# Antibody Fv edits against a DUF115 domain-containing protein

Target, a DUF115 domain-containing protein from Actinomycetes: MEVNDFYWYSRQITDQLAPKISPKYRPIVLASGGAGAWDLAIPILVGALSKEDVVITTAEKDALRELMEFRREPLTYLEQIRTSD

Starting Fv, numbered sequentially along each chain: VH: DVQLQESGPSLVKPSQTLSLTCSVTGDSVTSGFWSWIRKFPGNRLEYMGYVAEGGLIFYNPSLKSRISITRDTSKNQYYLDLNSVTTEDTATYYCANVPPFYWGQGTLVTVSA VL: DIVLTQSPATLSVTPGNSVSLSCRASQSVRNFLHWYQQKSHESPRLLIKFASTLASGIPSRFSGSGSGTDFTLSINSVETEDFGMYFCQQSFRKPVTFGGGTKLEIK

Predicted complex (target, then binder):
Amino acid sequence: MEVNDFYWYSRQITDQLAPKISPKYRPIVLASGGAGAWDLAIPILVGALSKEDVVITTAEKDALRELMEFRREPLTYLEQIRTSD
Amino acid sequence: DVQLQESGPSLVKPSQTLSLTCSVTGDSVTSGFWSWIRKFPGNRLEYMGYVAEGGLIFYNPSLKSRISITRDTSKNQYYLDLNSVTTEDTATYYCANVPPFYWGQGTLVTVSA
Amino acid sequence: DIVLTQSPATLSVTPGNSVSLSCRASQSVRNFLHWYQQKSHESPRLLIKFASTLASGIPSRFSGSGSGTDFTLSINSVETEDFGMYFCQQSFRKPVTFGGGTKLEIK
């Protein structure tokens, strides 16, 4: 994964998943991403999905894992996210 | 709501450069991904490339060095230049954002002598 | 490049009946698969994003399913306004690629 790919996938997955998190976290994720700070937006999105017990698909979780691994972020919260499939 | 509108010539001669403009309203071209896509006669779609935040670019290898996509943030526009066109470049050209795409209205460009 | 193969190429249906359109990818695109409708002389309209999420303003008779390589667009109780071209598009790997389309026409 290249830096260009990181931005490409981060914007797509955030547009898909941000509507599923509450107003407590959604503005922060969207503002970070809108400013181009995807290295901040993605960990915040993952944390919000985990803390709010949001169910996502295995494909969505795998996409987030790839982004988190590219940034060398801990996967602790990500692995707690339940999948619907 | 973001709106995209293509403009430019409808007829270009072979060997010339095809130049198109996309005017964007409702969002800023300084961030995000700004794409060009074309639809050939017979309904085949081809993704051409993008210009994006940070000046990042991507060009479909099928277009090699013929393509250039640029932006002007002061006008909130981005541009397609396709060099050395042939009749095979006859298509409807669309501007679009990051996938999943929201599309402009499209502009038919005919390449003919 | 990831090839998307749509079938059938043409689908004739009587209004009120239900149909399913297929899109198959040459390699996994996970859920980065989107469906568009395009009527004559119009720009493409997003119907389904990320395999199964209905786009804003799209009637609930449209639905999408699948992941990986096999995807389906379903239309329950086709209406006369639904006739036109349908195509899938993947955004998992660059370059973005499109299916060849399915023409939905009145029987």
């Amino acid at each position: 994964m290249e830096v260009n790919d990181f931005y490409w996938y981060s914007r797509q997955i955030t547009d898909q998943l941000a509507p599923k998190i509450s107003p407590k976290y959604r503005p922060i994720v969207l503002a970070s991403g809108g400013a181009g700070a995807w290295d901040l937006a993605i960990p915040i999105l993952v944390g919000a999905l985990s803390k709010e017990d949001v169910v996502i698909t295995t494909a969505e979780k795998d996409a987030l894992r790839e982004l988190m691994e590219f940034r060398r972020e801990p996967l602790t919260y990500l692995e707690q996210i339940r999948t619907s499939d | 709501d973001v709106q995209l509108q293509e403009s430019g010539p409808s007829l270009v001669k072979p060997s010339q450069t095809l130049s198109l403009t996309c005017s964007v309203t409702g969002d800023s071209v300084t961030s995000g991904f700004w794409s060009w896509i074309r639809k050939f006669p017979g309904n085949r779609l081809e993704y051409m490339g993008y210009v994006a935040e940070g000046g990042l670019i991507f060009y479909n290898p099928s277009l090699k060095s013929r393509i250039s996509i640029t932006r002007d943030t002061s006008k909130n526009q981005y541009y397609l230049d396709l060099n050395s066109v042939t009749t095979e470049d006859t298509a409807t050209y669309y501007c679009a954002n990051v996938p999943p795409f929201y599309w402009g209205q499209g502009t038919l460009v005919t390449v003919s002598a | 490049d990831i090839v998307l193969t749509q079938s059938p190429a043409t689908l004739s249906v009587t209004p009120g009946n239900s149909v399913s359109l297929s899109c198959r990818a040459s390699q996994s695109v996970r859920n980065f698969l989107h469906w568009y409708q395009q009527k004559s002389h119009e720009s493409p309209r997003l119907l389904i994003k990320f395999a199964s999420t209905l786009a804003s303003g799209i009637p609930s008779r449209f639905s999408g399913s699948g992941s990986g390589t096999d995807f389906t667009l379903s239309i329950n109780s086709v209406e006369t306004e639904d006739f036109g071209m349908y195509f899938c598009q993947q955004s998992f790997r660059k370059p973005v690629t499109f299916g060849g389309g399915t023409k939905l026409e009145i029987k």

Every structure here is predicted, and every statement about binding is inferred from those structures without measurement.

## VH Glu53 to Asp

VH Glu53, which forms a salt bridge with target Arg11 and a hydrogen bond with target Trp38, is shortened to Asp. Predicted binding is essentially unchanged, and the starting Fv remains the working design. Asp keeps the negative charge but makes no persistent target contact, suggesting that these direct bonds are dispensable.

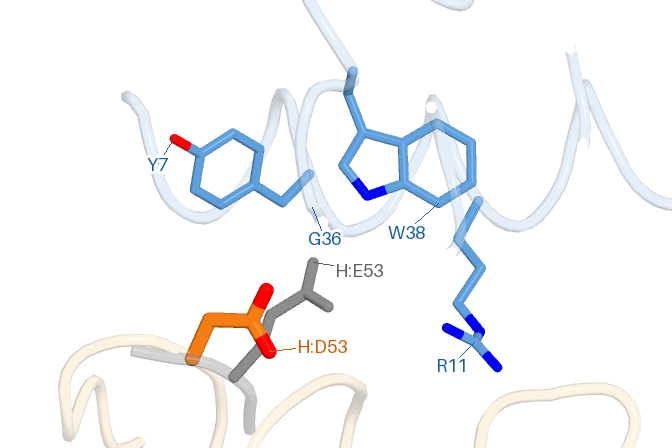
VH Glu53 to Asp, with the old side chain in gray, the new one in orange, and target Tyr7, Arg11, Gly36 and Trp38 in blue. These views use one predicted model apiece and draw its polar contacts as dashes; the description keeps to bonds found in a majority of the models.

## VL Phe50 to Leu

Leu replaces VL Phe50, which lies against target Gln12 and Gln16. The variant is predicted to bind more weakly and is set aside. It cannot be placed reliably on the target, but a flat ring plausibly covers the glutamine amides better than a branched side chain does.

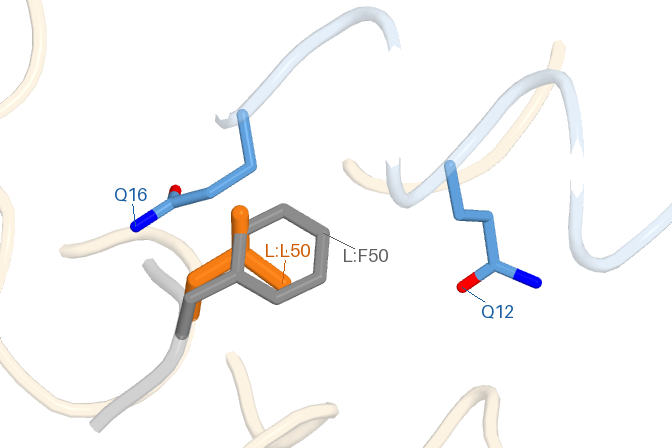
VL Phe50 to Leu, with target Gln12 and Gln16.

## VL Lys94 to Asn

VL Lys94 hydrogen-bonds to target Asn4, pairs with target Asp5 and rests against target Trp8. With Asn in its place, the Fv is about as likely to bind, by the model, so Lys stays. Asn retains only the Trp8 contact, and VH Tyr50 also loses its hydrogen bond to Asn4. These polar bonds may add little net stability.

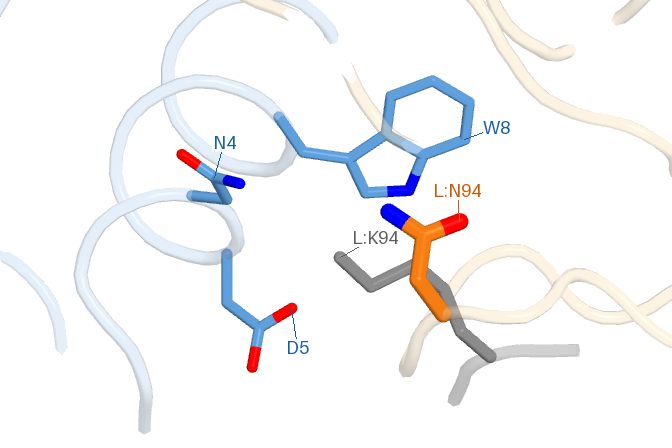
VL Lys94 to Asn, with target Asn4, Asp5 and Trp8.

## VH Phe33 to Thr and VL Ser91 to Ala

Thr replaces VH Phe33, which contacts target Tyr7, Trp8 and Arg11. Ala replaces VL Ser91, which has backbone hydrogen bonds with target Trp8 and Gln12 and a side-chain bond to Gln12. The pair is computed to be strongly unfavorable and is dropped. No dependable binding mode emerges, and loss of the ring, the hydroxyl or both could be responsible.

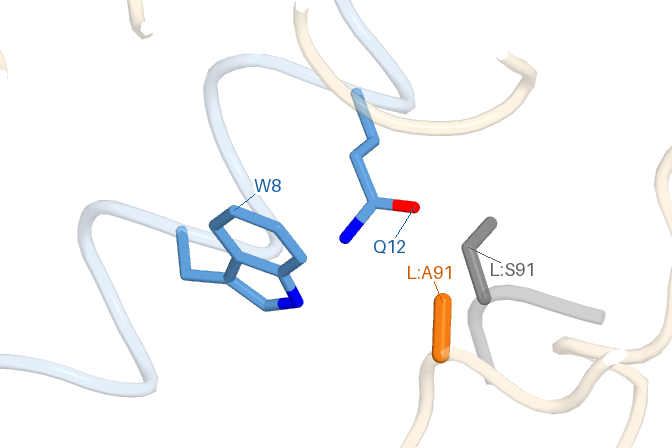
VL Ser91 to Ala, with target Trp8 and Gln12.

## VL Phe92 to Trp

VL Phe92, linked to target Tyr9 by a backbone hydrogen bond, is enlarged to Trp. The edit is computed to be neutral and is not kept. Trp preserves that bond and reaches target Ala63 and Glu66, but the added surface apparently contributes little.

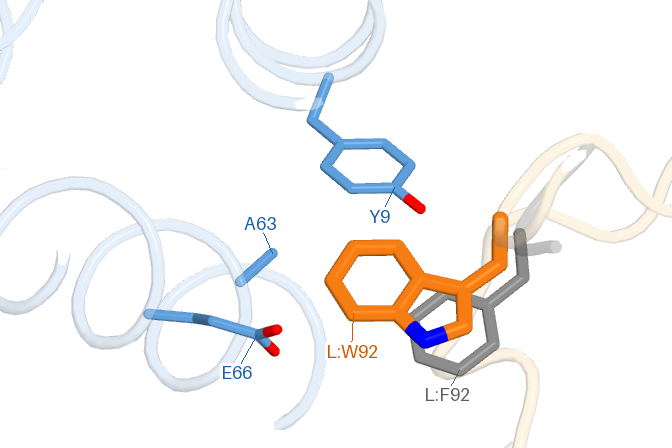
VL Phe92 to Trp, with target Tyr9, Ala63 and Glu66.

## VL Asn31 to Lys and VL Ser91 to Asp

VL Asn31, which touches target Ala59, becomes Lys, while VL Ser91, bonded to target Trp8 and Gln12, becomes Asp. By the model, this variant is far less likely to bind, and neither edit is retained. Its placement is uncertain. Burying a carboxylate beside target Trp8 could be costly, although the effect of Lys cannot be separated.

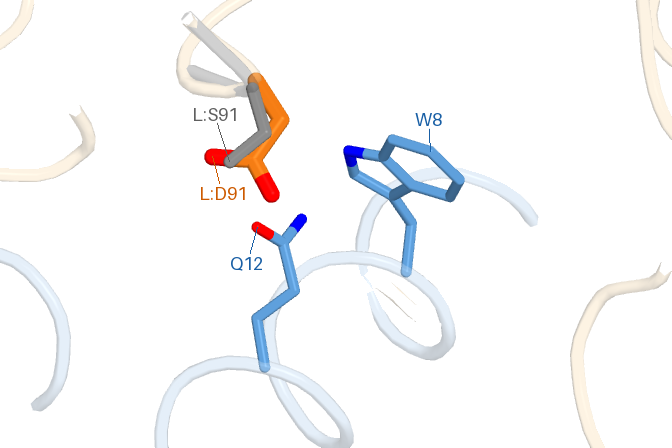
VL Ser91 to Asp, overlaid on the working design's pose, with target Trp8 and Gln12.

## VH Phe33 to Asn

The VH Phe33 ring, which meets target Tyr7, Trp8 and Arg11, gives way to Asn. Much weaker binding is predicted, so Phe stays. The model settles on no clear pose. A small polar residue probably cannot replace a ring among aromatic neighbors and an arginine, which would also fit the earlier variant containing Thr.

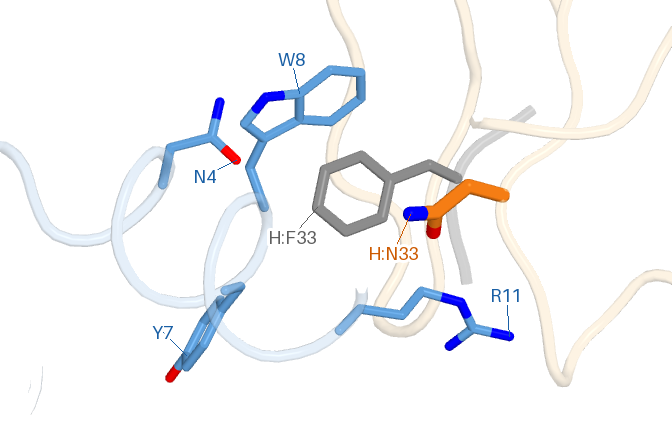
VH Phe33 to Asn, with target Asn4, Tyr7, Trp8 and Arg11.

## VH Tyr50 to Ser

Ser replaces VH Tyr50, which lies against target Asn4 and Trp8 and hydrogen-bonds to the former. The edit is computed to be unfavorable and is discarded. New contacts cannot be assigned with confidence, but Ser is presumably too short to fill the ring's space or put its hydroxyl in the same place.

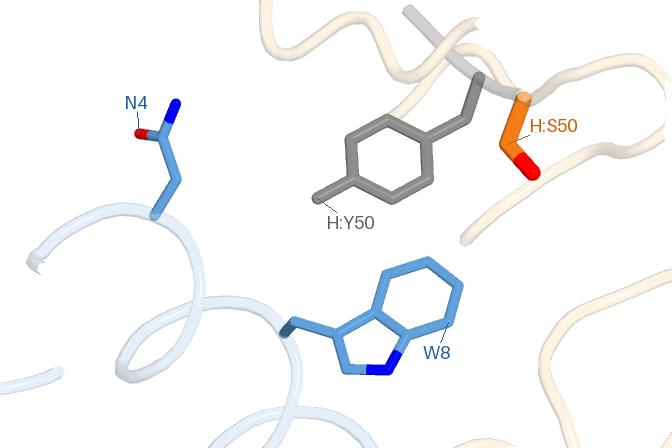
VH Tyr50 to Ser, with target Asn4 and Trp8.

## VL Ser91 to Asn

VL Ser91, the hydrogen-bond partner of target Trp8 and Gln12, now changes alone, to Asn. The variant is predicted to bind far more weakly, leaving the working design unchanged. No reliable complex is obtained. The longer amide may crowd a site where the binder's backbone must approach the target closely.

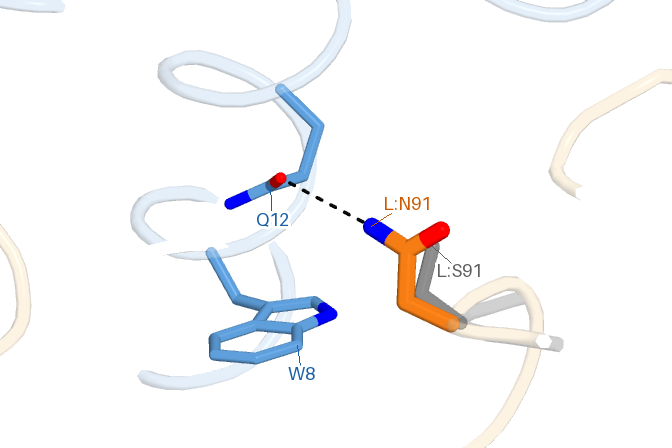
VL Ser91 to Asn, with target Trp8 and Gln12.

## VH Pro99 to Leu

In CDR-H3, Leu replaces VH Pro99, which contacts target Trp8 and Gln12. The variant is more likely to bind, by the model, and becomes the working design. Leu keeps the Gln12 contact and trades Trp8 for target Arg11. A projecting nonpolar side chain may cover the aliphatic portions of these helical residues better than the compact proline ring.

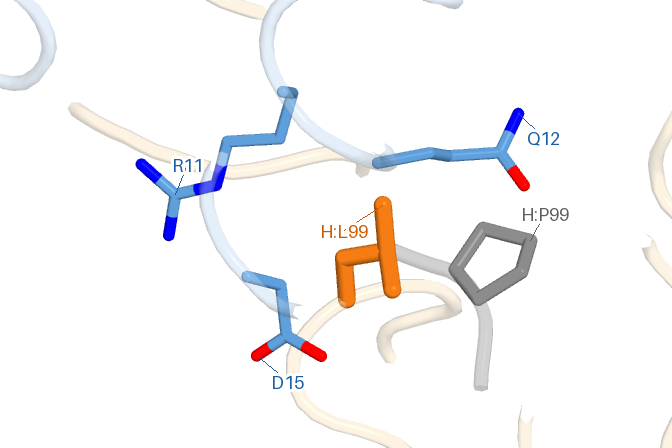
VH Pro99 to Leu, with the earlier binder overlaid on the variant's pose beside target Arg11, Gln12 and Asp15.

## VL His34 to Pro and VL Phe50 to Ile

VL His34, which only grazes target Gln12, becomes Pro, and VL Phe50, which covers target Gln12 and Gln16, becomes Ile. Together they are computed to be highly unfavorable, and both are dropped. The binding mode is unresolved. Loss of the ring echoes VL Phe50 to Leu, and Pro may distort the backbone, but neither effect is isolated.

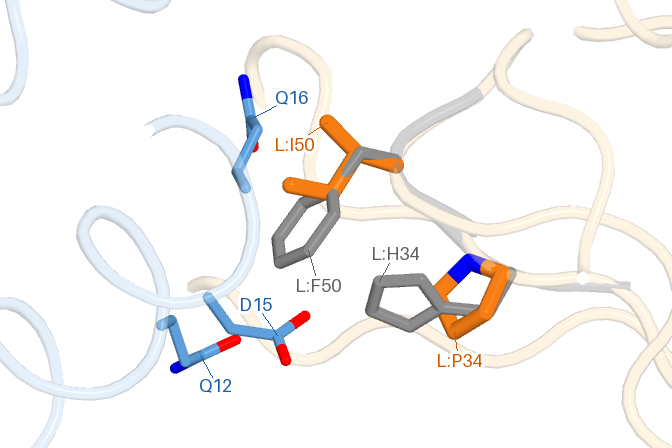
VL His34 to Pro and VL Phe50 to Ile, overlaid on the working design's pose, with target Gln12, Asp15 and Gln16.

## VH Leu99 to Val

VH Leu99, resting against target Arg11 and Gln12, is trimmed to Val. Tighter binding is predicted, and Val enters the working design. It keeps both contacts and adds target Asp15, while VH Ser31 gains a hydrogen bond to the backbone of target Gly33. The shorter, beta-branched side chain may let VH sit closer to the target.

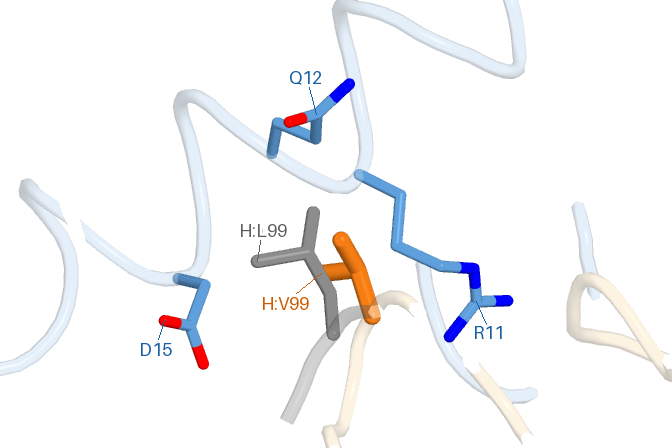
VH Leu99 to Val, with target Arg11, Gln12 and Asp15.

## VL Arg30 to Tyr

Tyr replaces VL Arg30, the salt-bridge partner of target Glu66. By the model the variant is less likely to bind, so Arg stays. Tyr touches target Ala59 instead, VH Ser31 loses its bond to target Gly33, and VL Phe32 loses contact with target Tyr9. Removing the positive charge may shift how the whole Fv sits.

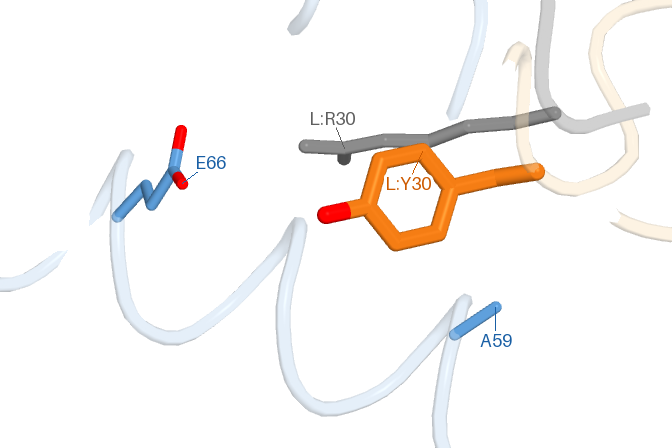
VL Arg30 to Tyr, with target Ala59 and Glu66.

## VH Tyr50 to Ile

VH Tyr50, which contacts target Asn4 and Trp8 and hydrogen-bonds to Asn4, becomes Ile. This variant is predicted to bind much more weakly and is set aside. Ile reaches only Trp8, and VH Ser31 loses hydrogen bonds to target Arg11 and the backbone of target Gly33 and Gly34. Taken with the Ser variant, this suggests that neither hydrophobicity nor a hydroxyl alone substitutes for Tyr.

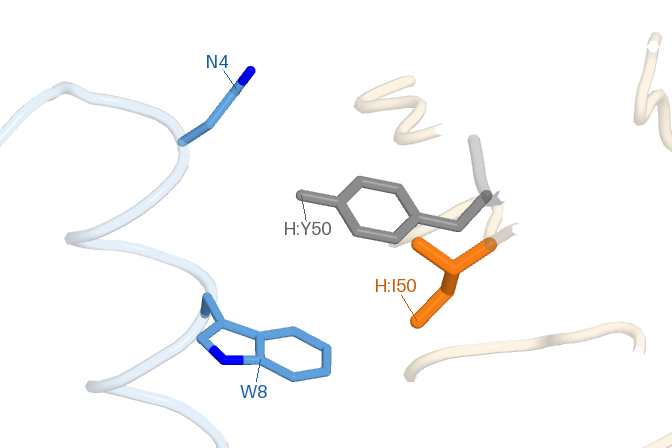
VH Tyr50 to Ile, with target Asn4 and Trp8.

## VL Ser91 to Thr and VL Lys94 to Arg

Thr replaces VL Ser91, bonded to target Trp8 and Gln12, and Arg replaces VL Lys94, which now contacts target Asp5 and Trp8. The pair is computed to be favorable, and both edits join the working design. Thr preserves the hydrogen bonds of Ser. Arg keeps the Asp5 salt bridge and lies along target Asn4, Asp5 and Trp8. The added methyl or the broader guanidinium may improve the fit, but neither can be credited separately.

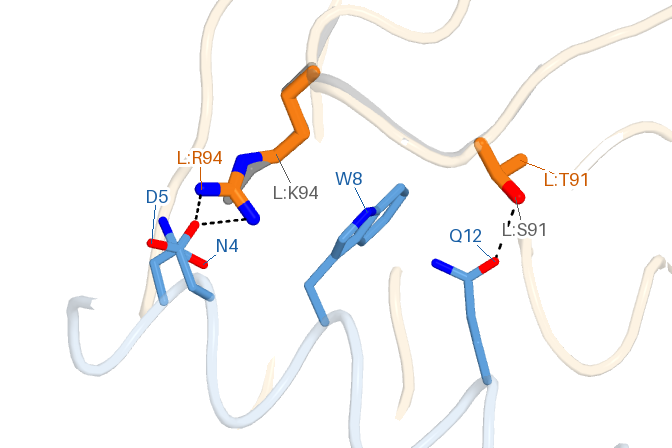
VL Ser91 to Thr and VL Lys94 to Arg, with target Asn4, Asp5, Trp8 and Gln12.

## VH Glu53 to Lys

Lys reverses the charge of VH Glu53, which bonds with target Arg11 and Trp38 and now also touches target Tyr7 and Gly36. The Fv becomes far less likely to bind, by the model, so Glu is retained. Lys contacts only Gly36, and VH Ser31 loses its bonds to target Arg11 and Gly34. Since Asp gives up contacts without a predicted penalty, repulsion from Arg11 is the likelier cause.

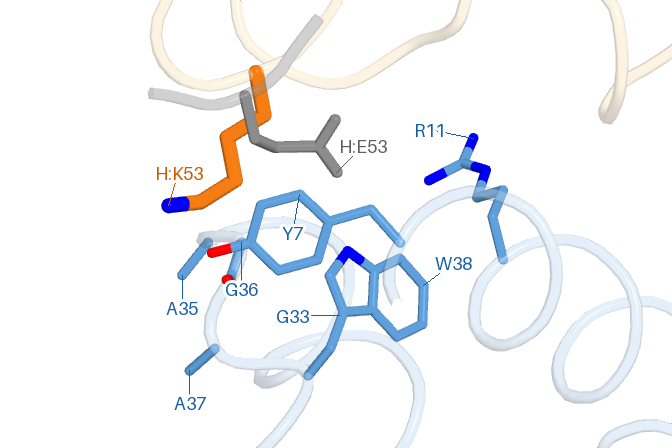
VH Glu53 to Lys, with target residues including Tyr7, Arg11, Gly36 and Trp38.

## VH Val99 to Lys and VH Pro100 to Tyr

VH Val99, in contact with target Arg11, Gln12 and Asp15, becomes Lys, and VH Pro100, which just brushes Arg11, becomes Tyr. The prediction is for much weaker binding, and neither edit is kept. Lys touches Asp15 but sits near the positive Arg11, while Tyr finds no lasting partner. Contacts also shift elsewhere, with VH Tyr50 losing its packing against target Asn4. Charge repulsion is a plausible cause, although replacing Pro may also reshape the loop.

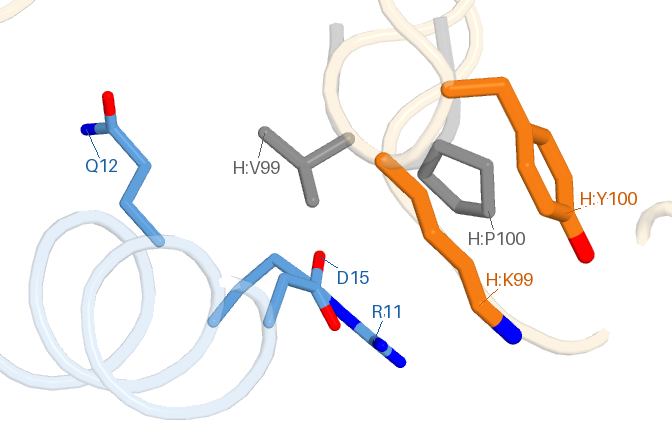
VH Val99 to Lys and VH Pro100 to Tyr, with target Arg11, Gln12 and Asp15.

## VL Phe92 to Tyr

VL Phe92, which now rests against target Tyr9 as well as making a backbone hydrogen bond with it, becomes Tyr. Predicted binding stays about the same, and Phe remains. Tyr makes the same contacts, so its hydroxyl appears to add nothing.

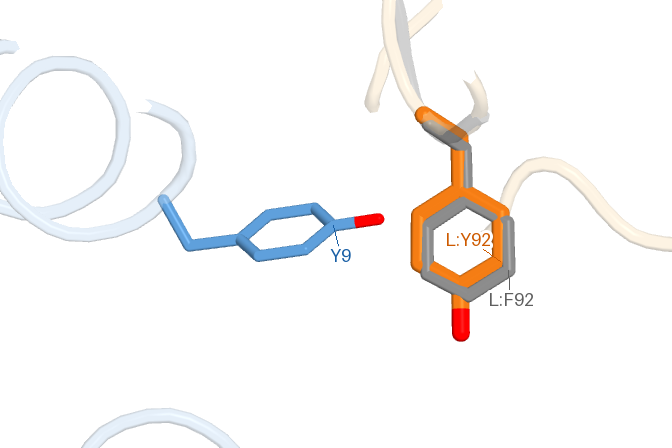
VL Phe92 to Tyr, with target Tyr9.

## The final design

The best design overall carries VH Pro99 to Val (by way of Leu), VL Ser91 to Thr and VL Lys94 to Arg. It is predicted to bind far more tightly than the starting Fv, and its interface is modelled with confidence.

Final Fv: VH: DVQLQESGPSLVKPSQTLSLTCSVTGDSVTSGFWSWIRKFPGNRLEYMGYVAEGGLIFYNPSLKSRISITRDTSKNQYYLDLNSVTTEDTATYYCANVVPFYWGQGTLVTVSA VL: DIVLTQSPATLSVTPGNSVSLSCRASQSVRNFLHWYQQKSHESPRLLIKFASTLASGIPSRFSGSGSGTDFTLSINSVETEDFGMYFCQQTFRRPVTFGGGTKLEIK

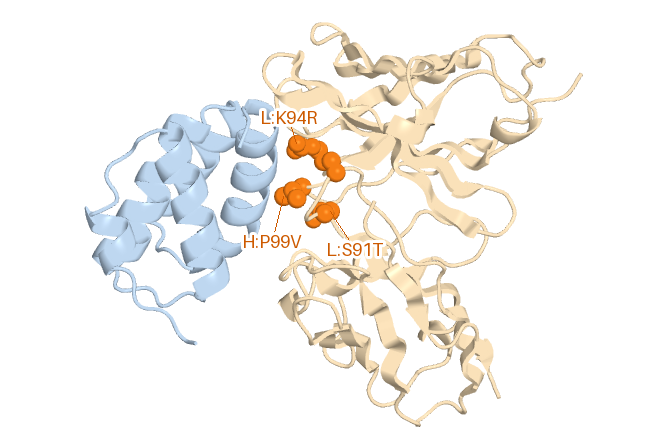
The final complex, with the target in pale blue, the binder in pale orange and side chains that differ from the start as orange spheres.

## What the target wants from a binder

The predictions favor aromatic coverage of the target's helical face from Asn4 to Gln16. VH Phe33 and VH Tyr50 meet target Trp8 and its neighbors, while VL Phe50 covers target Gln12, Asp15 and Gln16. At VH position 99, beside target Arg11 and Gln12, a compact nonpolar side chain is preferred, with Val ahead of Leu and Leu ahead of Pro.

In VL, the favored combination is a small hydroxyl-bearing residue at position 91, bonded to target Trp8 and Gln12, and Arg at position 94, paired with target Asp5. The charge at 94 appears dispensable, and VL position 92 accepts Phe, Tyr or Trp about equally. Elsewhere, the model prefers an acidic residue at VH position 53, near target Arg11. It also prefers Arg to Tyr at VL position 30, although the salt bridge to target Glu66 is not among the final contacts.

The predictions argue against non-aromatic replacements for VH Phe33, VH Tyr50 or VL Phe50, against Asn and possibly Asp at VL position 91, and against placing positive charge next to target Arg11.